# Mutating an antibody against peptidyl-tRNA hydrolase

Our target was peptidyl-tRNA hydrolase, the enzyme that frees tRNA from unfinished peptides. The site was a mostly helical surface, rich in acidic and basic side chains, with a few loop residues alongside.

The target sequence: MKQVIAARTDIGMGQGKLAAQVAHASLKAYEHTDDRAQRQWKQQGQKKVVVKASGERELYQIAEEAKAKGLPSGLIEDAGHTQLEPGTPTAVAVGPAADADVDEITGDLPLF

The starting antibody Fv, with its heavy chain (HC) and light chain (LC): VH: QVQLVQSGAEVKKPGSSVKVSCKASGYTFTYYTINWVRQAPGQGLEYLGIIFTLRGRENYNEKFKGRVTITADKSTSTAYMELSSLRSEDTAVYYCARAYLLTGEDEEGKEVWGQGTMVTVSS VL: DVVMTQSPLSLPVTLGQPASISCRSSQSLLDRNGNTDLYWFQQRPGQSPRRLIYQVSNRDSGVPDRFSGSGSGTDFTLKISRVEAEDVGVYYCMQWLQIPMTFGQGTKLEIK

Predicted structure:
Amino acid sequence: MKQVIAARTDIGMGQGKLAAQVAHASLKAYEHTDDRAQRQWKQQGQKKVVVKASGERELYQIAEEAKAKGLPSGLIEDAGHTQLEPGTPTAVAVGPAADADVDEITGDLPLF
Amino acid sequence: QVQLVQSGAEVKKPGSSVKVSCKASGYTFTYYTINWVRQAPGQGLEYLGIIFTLRGRENYNEKFKGRVTITADKSTSTAYMELSSLRSEDTAVYYCARAYLLTGEDEEGKEVWGQGTMVTVSS
Amino acid sequence: DVVMTQSPLSLPVTLGQPASISCRSSQSLLDRNGNTDLYWFQQRPGQSPRRLIYQVSNRDSGVPDRFSGSGSGTDFTLKISRVEAEDVGVYYCMQWLQIPMTFGQGTKLEIK
């Protein structure tokens, strides 16, 4: 099992803020995951992979693809910092779920 | 205005394939999905599948997996649905539809349907 | 697959009178985000289907306010407060909670 987090590279967020947005997305997707899958992923070491997304529209499409496949997801929006408008999406996590299922959505995205 | 214009009616023999086109205009093609739905004469609606046009990703109704192929051409803003190994029960009107998905855009009235394409399968 | 069951399948109504269509799903349509993924469509004779109501109770653009949707969980209702001649057609409920999207059998509304 794994979780893949796509984070935007087209906006000027600092590394620490971007890391925090990835963490928020990871947690949100986990909270949308059923109890059995949560326990299994934790017992297997909570594999996470961070990939690049080209922008806002790709984050939305990834979230929609996850819904269409019945996979847990978590889309994170920025809370209105000076460089971004409020409600700006910054990252989306898919999973935890079977590697093959997550890869169908995110497998072509470049690694960070 | 937003429009989906489908290709014309077709008459096919059993065992052949049909490819229906759906040309989009009046909006940014890659911002929305295209769904395919069919309706046999006197019957209800049946979902075939969806294409996510930005990344060219598809999802199919399992009932049709292996017989249906949905594609999109971003350069012409056109989606296609191909159904193979046609049988008489595939006789139906085939619709494409732009679906509103939860994307964070606040756009009312976002669903649009094509006019439908009658496909008749007979010997 | 989520089974959608409509009642009645045939609905003769006197012009100017109310109409009510029931839809039941085989499982709750409440998603993990708190949205209920139940939709209503109208198909007039010889026309493509058109969405009337999204997420239980929200009217689509250009839909008259005589149309209203309600319900929760597994039980949903479409109401027309005063039936007009243009309301003749078939009405479908649909779920988009999980793949595949599935429709009810349809309710044919006719003027007596």
């Amino acid at each position: 099992m794994k979780q893949v987090i796509a984070a935007r590279t087209d906006i000027g967020m600092g590394q620490g803020k971007l890391a925090a947005q990835v963490a928020h997305a990871s947690l949100k997707a986990y909270e949308h995951t059923d109890d059995r899958a949560q326990r299994q992923w934790k017992q297997q070491g909570q594999k996470k992979v961070v990939v690049k997304a080209s922008g806002e529209r790709e984050l939305y499409q990834i979230a929609e693809e996850a819904k269409a496949k019945g996979l847990p997801s978590g889309l994170i929006e920025d809370a209105g910092h000076t460089q971004l408008e409020p409600g700006t999406p910054t990252a989306v996590a898919v999973g935890p779920a079977a590697d093959a299922d997550v890869d169908e959505i995110t497998g072509d995205l470049p690694l960070f | 205005q937003v429009q989906l214009v489908q290709s014309g009616a077709e008459v096919k023999k059993p065992g052949s394939s049909v490819k229906v086109s759906c040309k989009a205009s009046g909006y940014t093609f890659t911002y929305y999905t295209i769904n395919w739905v069919r309706q046999a004469p006197g019957q209800g609606l049946e979902y075939l599948g969806i294409i996510f046009t930005l990344r060219g990703r598809e999802n199919y109704n399992e009932k049709f997996k292996g017989r249906v192929t949905i594609t999109a051409d971003k350069s012409t803003s056109t989606a296609y649905m191909e159904l193979s190994s046609l049988r008489s029960e595939d006789t139906a009107v085939y619709y494409c539809a732009r679906a509103y998905l939860l994307t964070g855009e606040d756009e009312e009235g976002k669903e649009v349907w094509g006019q439908g394409t009658m496909v008749t399968v007979s010997s | 697959d989520v089974v959608m069951t409509q009642s009645p399948l045939s609905l003769p109504v006197t012009l100017g009178q109310p109409a009510s269509i029931s839809c039941r799903s085989s499982q709750s349509l409440l998603d993990r985000n708190g949205n209920t993924d139940l939709y209503w469509f109208q198909q007039r004779p010889g026309q493509s289907p058109r969405r009337l109501i999204y997420q239980v109770s929200n009217r689509d653009s250009g839909v008259p306010d005589r149309f209203s949707g309600s319900g929760s969980g597994t039980d949903f209702t479409l109401k027309i407060s005063r039936v007009e001649a243009e309301d003749v057609g078939v009405y479908y409920c649909m779920q988009w909670l999980q793949i595949p999207m599935t429709f009810g059998q349809g309710t044919k509304l006719e003027i007596k």

Numbering ran sequentially along each chain. Every structure and verdict here came from computational prediction, with no affinity ever measured.

## HC Ile in place of Leu: Leu54Ile

Predicted affinity rose with HC Leu54Ile, in CDR-H2. The leucine had rested against target Arg57 and Glu58, with a backbone hydrogen bond to Gln61. Isoleucine kept all that and also packed against Gln61, as did HC Thr33, while HC Thr30 and Thr53 gained backbone hydrogen bonds to it. HC Arg55 let go of that glutamine, but branching nearer the backbone perhaps seated the loops better overall. This mutant became the reference.

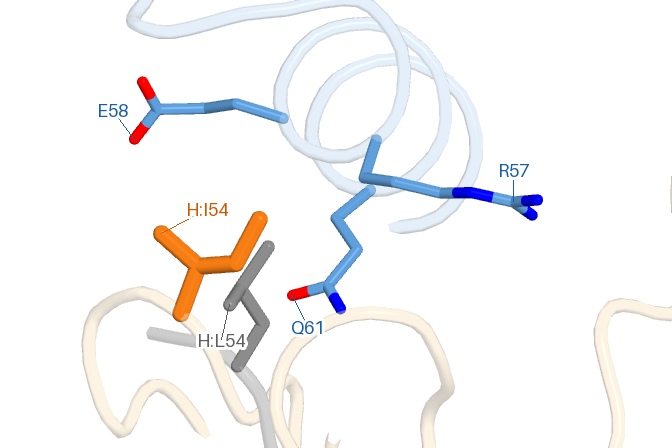
HC Leu54Ile beside target Arg57, Glu58 and Gln61, with the old side chain gray, the new one orange and target residues blue. These views use one predicted model apiece and draw its polar contacts as dashes; the text follows the consensus of the predictions, so the two can differ.

## HC Tyr32Leu + HC Ile54Lys

HC Tyr32Leu + HC Ile54Lys was predicted to weaken binding greatly. HC position 32 only grazed the target with either side chain. Lysine, however, gave up the isoleucine's close fit against target Arg57, Glu58 and Gln61, and HC Thr53 lost a hydrogen bond to Gln61. That made lysine the likelier culprit, although the mutations were never separated.

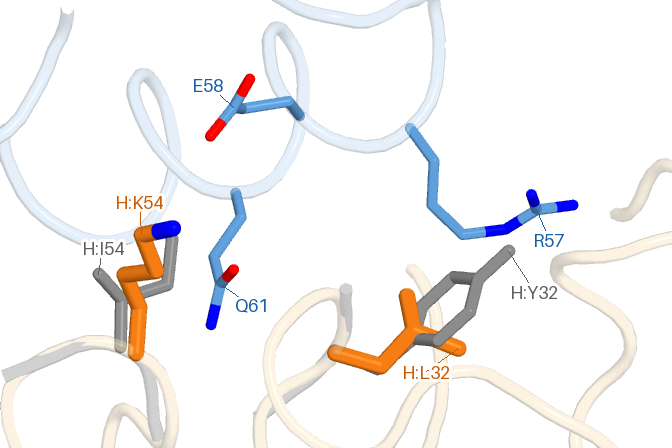
HC Tyr32Leu + HC Ile54Lys near target Arg57, Glu58 and Gln61, with the old binder overlaid on the new pose.

## HC Thr103Asn

With HC Thr103Asn, in CDR-H3, predicted affinity held steady. Threonine had leaned on target Tyr60, whereas asparagine found no lasting partner. HC Leu101 took up packing against Tyr60, possibly compensating, though it lost a backbone hydrogen bond to target Glu64. Threonine stayed.

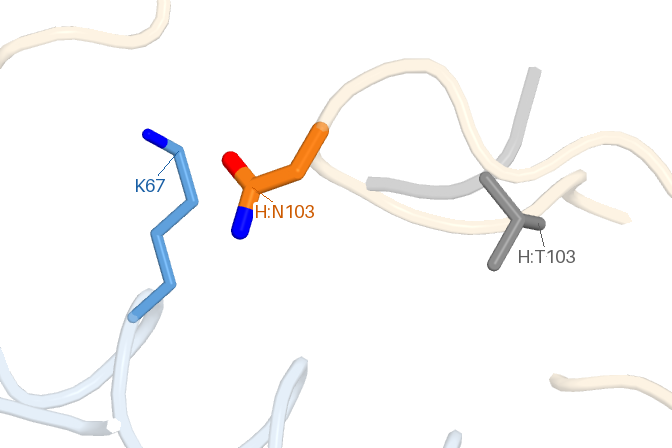
HC Thr103Asn with target Lys67, the old binder overlaid on the new pose.

## HC Tyr31Thr + HC Phe52Lys + HC Tyr100Gln

Predicted affinity fell sharply for HC Tyr31Thr + HC Phe52Lys + HC Tyr100Gln. Each heavy-chain CDR lost an aromatic ring: HC Tyr31 had touched target Arg57, HC Phe52 had covered target Gln61, Glu64 and Glu65, and HC Tyr100 had met target Arg57 and Tyr60. Losing so much packing surface plausibly hurt, but the mutant could not be placed reliably, so its contacts remained unknown.

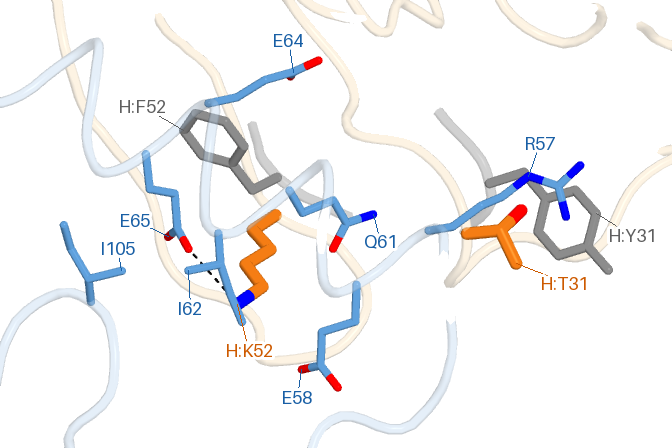
HC Tyr31Thr + HC Phe52Lys with target residues including Arg57, Gln61, Glu64 and Glu65.

## HC Tyr100Arg

On its own, HC Tyr100Arg caused a large fall in predicted affinity. A ring lying against target Arg57 and Tyr60 gave way to a positive charge near target Lys67, suggesting repulsion. LC Asp31 gained a salt bridge to that lysine, but HC Thr30, Thr33 and Thr53 all lost contacts with target Gln61.

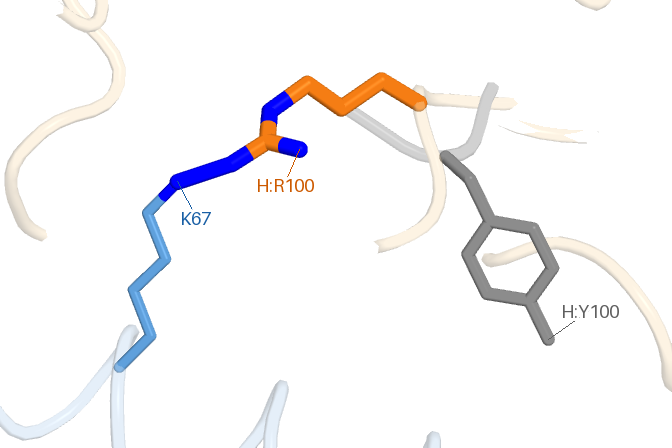
HC Tyr100Arg near target Lys67, with the old binder overlaid on the new pose.

## HC Tyr31Asp + HC Arg57Lys

HC Tyr31Asp + HC Arg57Lys was predicted to strengthen binding and became the reference. The contacts did not explain why. Aspartate packed against target Arg57 as tyrosine had. Lysine preserved the packing on target Glu65, the hydrogen bond to the Glu104 backbone and the salt bridge with Asp108. An acid beside the target's arginine may have helped, but neither mutation was tested alone.

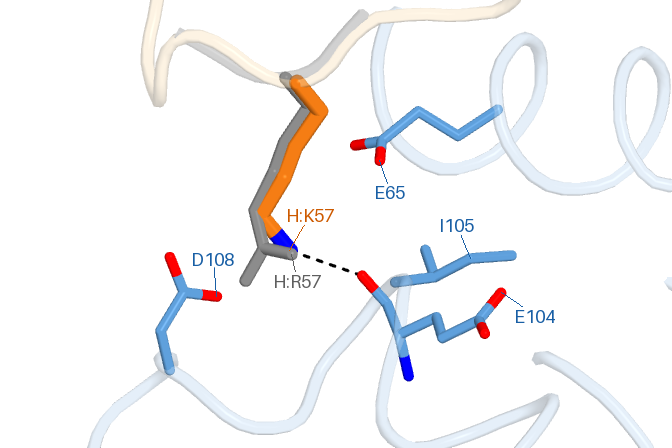
HC Arg57Lys with target Glu65, Glu104, Ile105 and Asp108.

## LC Asp37Leu + LC Trp96Asp

Over on the light chain, LC Asp37Leu + LC Trp96Asp left predicted affinity about the same. Leucine surrendered CDR-L1's salt bridge to target Lys67, while the new CDR-L3 aspartate formed one, replacing tryptophan's packing on target Lys67 and Ala68. The lysine had swapped partners, apparently an even trade, and the reference stood.

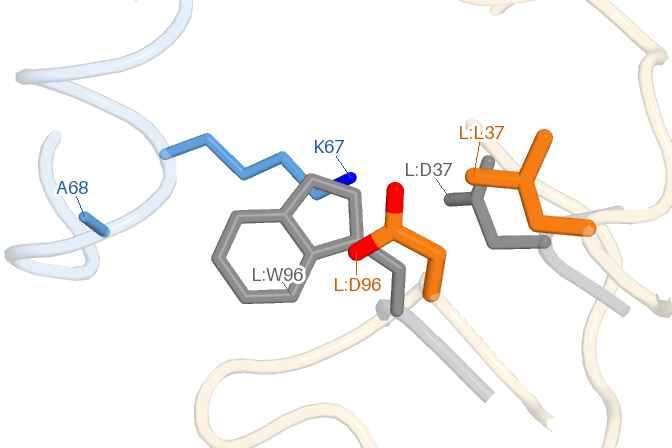
LC Asp37Leu + LC Trp96Asp with target Lys67 and Ala68.

## LC Asn33Asp + LC Trp96Asp

Predicted binding hardly moved with LC Asn33Asp + LC Trp96Asp, and the pair was set aside. LC Asp96 again exchanged packing for a salt bridge to target Lys67, keeping the backbone hydrogen bond. LC Asn33 had hydrogen-bonded to and packed against target His32, but aspartate only brushed His32 and Lys28. Gains and losses may have cancelled.

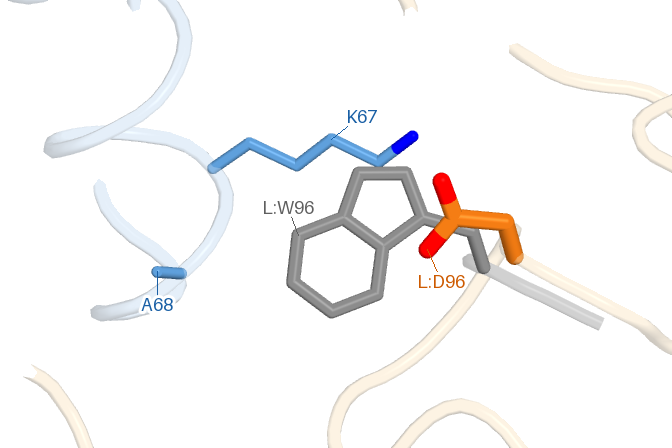
LC Trp96Asp beside target Lys67 and Ala68.

## HC Asp31Arg + HC Asn59Tyr + HC Thr103Met

For HC Asp31Arg + HC Asn59Tyr + HC Thr103Met, predicted affinity fell. Where asparagine had touched target Ala68, tyrosine reached Glu65, Lys69 and Glu104, and methionine retained threonine's contact with target Tyr60. But the new arginine put a like charge beside target Arg57, and HC Thr30, Thr33 and Thr53 lost contacts with target Gln61. Those costs may have outweighed the tyrosine's wider reach.

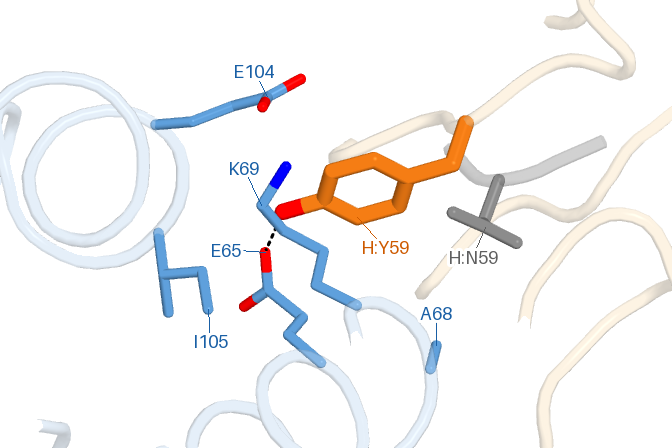
HC Asn59Tyr among target Glu65, Ala68, Lys69, Glu104 and Ile105.

## LC Asn33Asp

Taken alone, LC Asn33Asp made no real difference to predicted affinity. This time aspartate kept the hydrogen bond to target His32 and added a salt bridge to Lys28. Packing on His32 disappeared, as did that of LC Trp96 on target Ala68, perhaps offsetting the charge pair. The reference was unchanged.

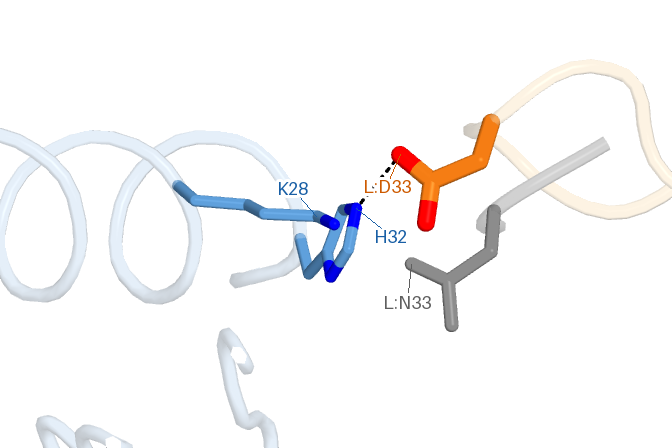
LC Asn33Asp with target Lys28 and His32.

## LC Asn33Asp + LC Trp96Asp + LC Ile99Ser

LC Asn33Asp + LC Trp96Asp + LC Ile99Ser raised predicted affinity, and all three entered the reference. The aspartates traded packing for salt bridges to target Lys28 and Lys67, while serine sat against target Ala68 as isoleucine had. Since the aspartate pair had been neutral, serine made the difference in this background. Its own contact offered no explanation, though a smaller side chain may have let both acids settle.

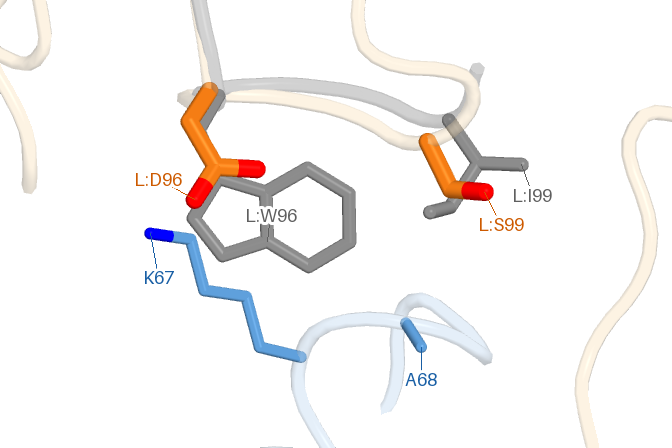
LC Trp96Asp + LC Ile99Ser beside target Lys67 and Ala68.

## HC Thr53Met + LC Arg32His + LC Asp96Met

Binding was predicted to weaken severely with HC Thr53Met + LC Arg32His + LC Asp96Met. Each removed a polar interaction. HC Met53 lost threonine's hydrogen bonds to target Gln61. The LC histidine still touched target His32 but lacked arginine's bond to its backbone, and LC Met96 could not form the salt bridge to target Lys67. New contacts between HC Tyr32 and target Arg57 evidently fell short of compensating.

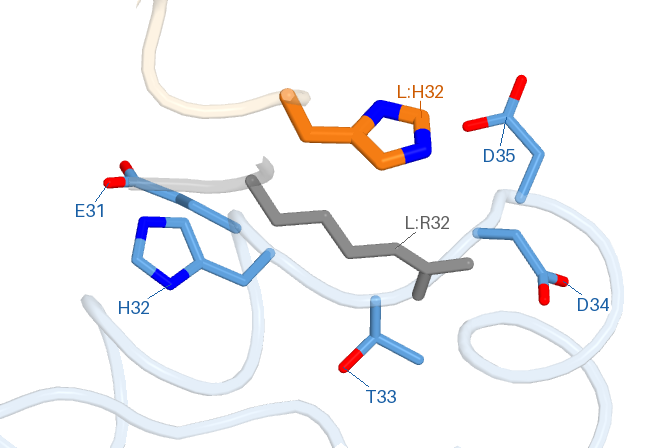
LC Arg32His near target Glu31 through Asp35, with the old binder overlaid on the new pose.

## HC Tyr100Asn

HC Tyr100Asn left predicted affinity essentially level and was not kept. In this reference the tyrosine no longer had a stable target contact, and asparagine made none. That suggested arginine's earlier penalty here owed more to its charge than to the missing ring, although the backgrounds differed.

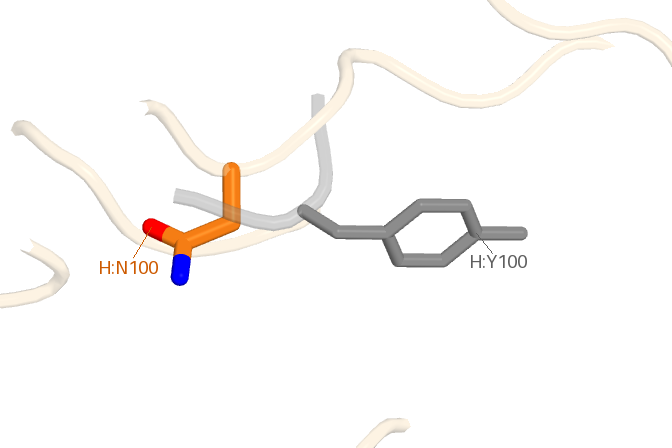
HC Tyr100Asn, with no target residue near enough to draw.

## HC Thr53Val + HC Arg55Lys + LC Asp96Pro

A steep fall in predicted affinity followed HC Thr53Val + HC Arg55Lys + LC Asp96Pro. No trustworthy complex emerged, leaving only the old contacts as clues. HC Arg55 had bridged target Glu58, Glu65 and Asp108 and bonded to the Ile105 backbone, a network lysine would probably struggle to span. Valine removed a hydroxyl beside target Gln61, and proline removed an acid beside target Lys67. Any of these could have contributed.

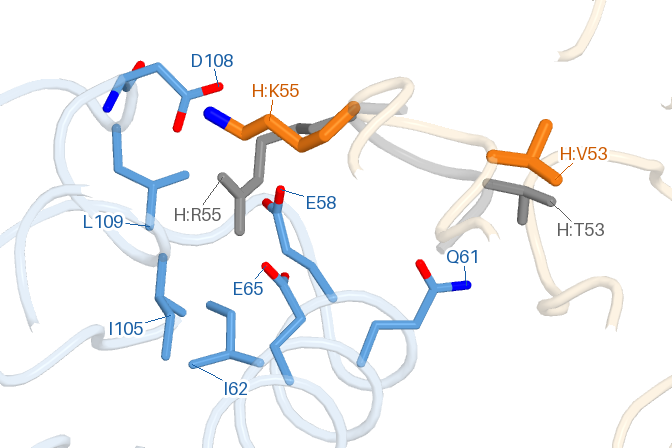
HC Thr53Val + HC Arg55Lys, overlaid on the earlier pose, with target residues including Glu58, Gln61, Glu65 and Asp108.

## HC Thr33Ile + LC Arg32Lys

Predicted affinity was little changed by HC Thr33Ile + LC Arg32Lys, so the reference remained. Isoleucine packed against target Gln61 as threonine had, and lysine reproduced arginine's packing and hydrogen bond to the backbone of target His32. Both replacements seemed able to do the same jobs.

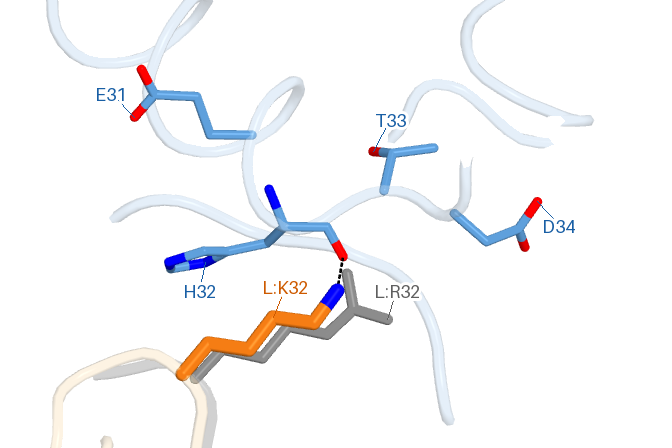
LC Arg32Lys with target Glu31, His32, Thr33 and Asp34.

## The final design and what the predictions favored

The best design carried HC Tyr31Asp + HC Leu54Ile + HC Arg57Lys + LC Asn33Asp + LC Trp96Asp + LC Ile99Ser. Its interface was confidently modelled, and its predicted binding was far stronger than at the start.

Its sequence: VH: QVQLVQSGAEVKKPGSSVKVSCKASGYTFTDYTINWVRQAPGQGLEYLGIIFTIRGKENYNEKFKGRVTITADKSTSTAYMELSSLRSEDTAVYYCARAYLLTGEDEEGKEVWGQGTMVTVSS VL: DVVMTQSPLSLPVTLGQPASISCRSSQSLLDRDGNTDLYWFQQRPGQSPRRLIYQVSNRDSGVPDRFSGSGSGTDFTLKISRVEAEDVGVYYCMQDLQSPMTFGQGTKLEIK

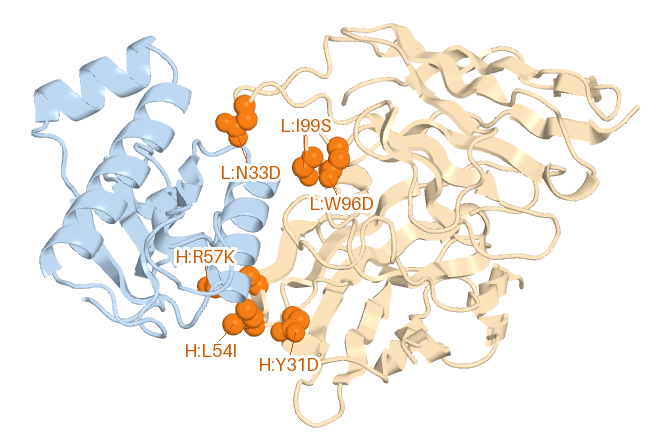
The whole final complex, with the target pale blue, the binder pale orange and the mutated side chains as orange spheres.

So what did this target want? The predictions favored a close fit around target Gln61, with isoleucine at HC 54, phenylalanine at HC 52 and hydrogen bonds from HC Thr30 and Thr53. They also favored complementary charge. HC Arg55 and Lys57 served the acidic patch of target Glu58, Glu65 and Asp108. Aspartates met the basic residues: HC 31 beside target Arg57, LC 33 at target Lys28, and LC 37 and 96 at target Lys67. The new light-chain acids paid off only alongside a small serine at LC 99.

There was some latitude at HC 33, 100 and 103, and lysine could stand in at LC 32. The predictions argued against arginine at HC 100 and, from combined mutants only, against positive charge at HC 31, 52 or 54 and against replacing HC Thr53 or Arg55. Above all, they favored keeping the contacts around target Gln61 intact, since new salt bridges elsewhere did not rescue mutants that loosened them.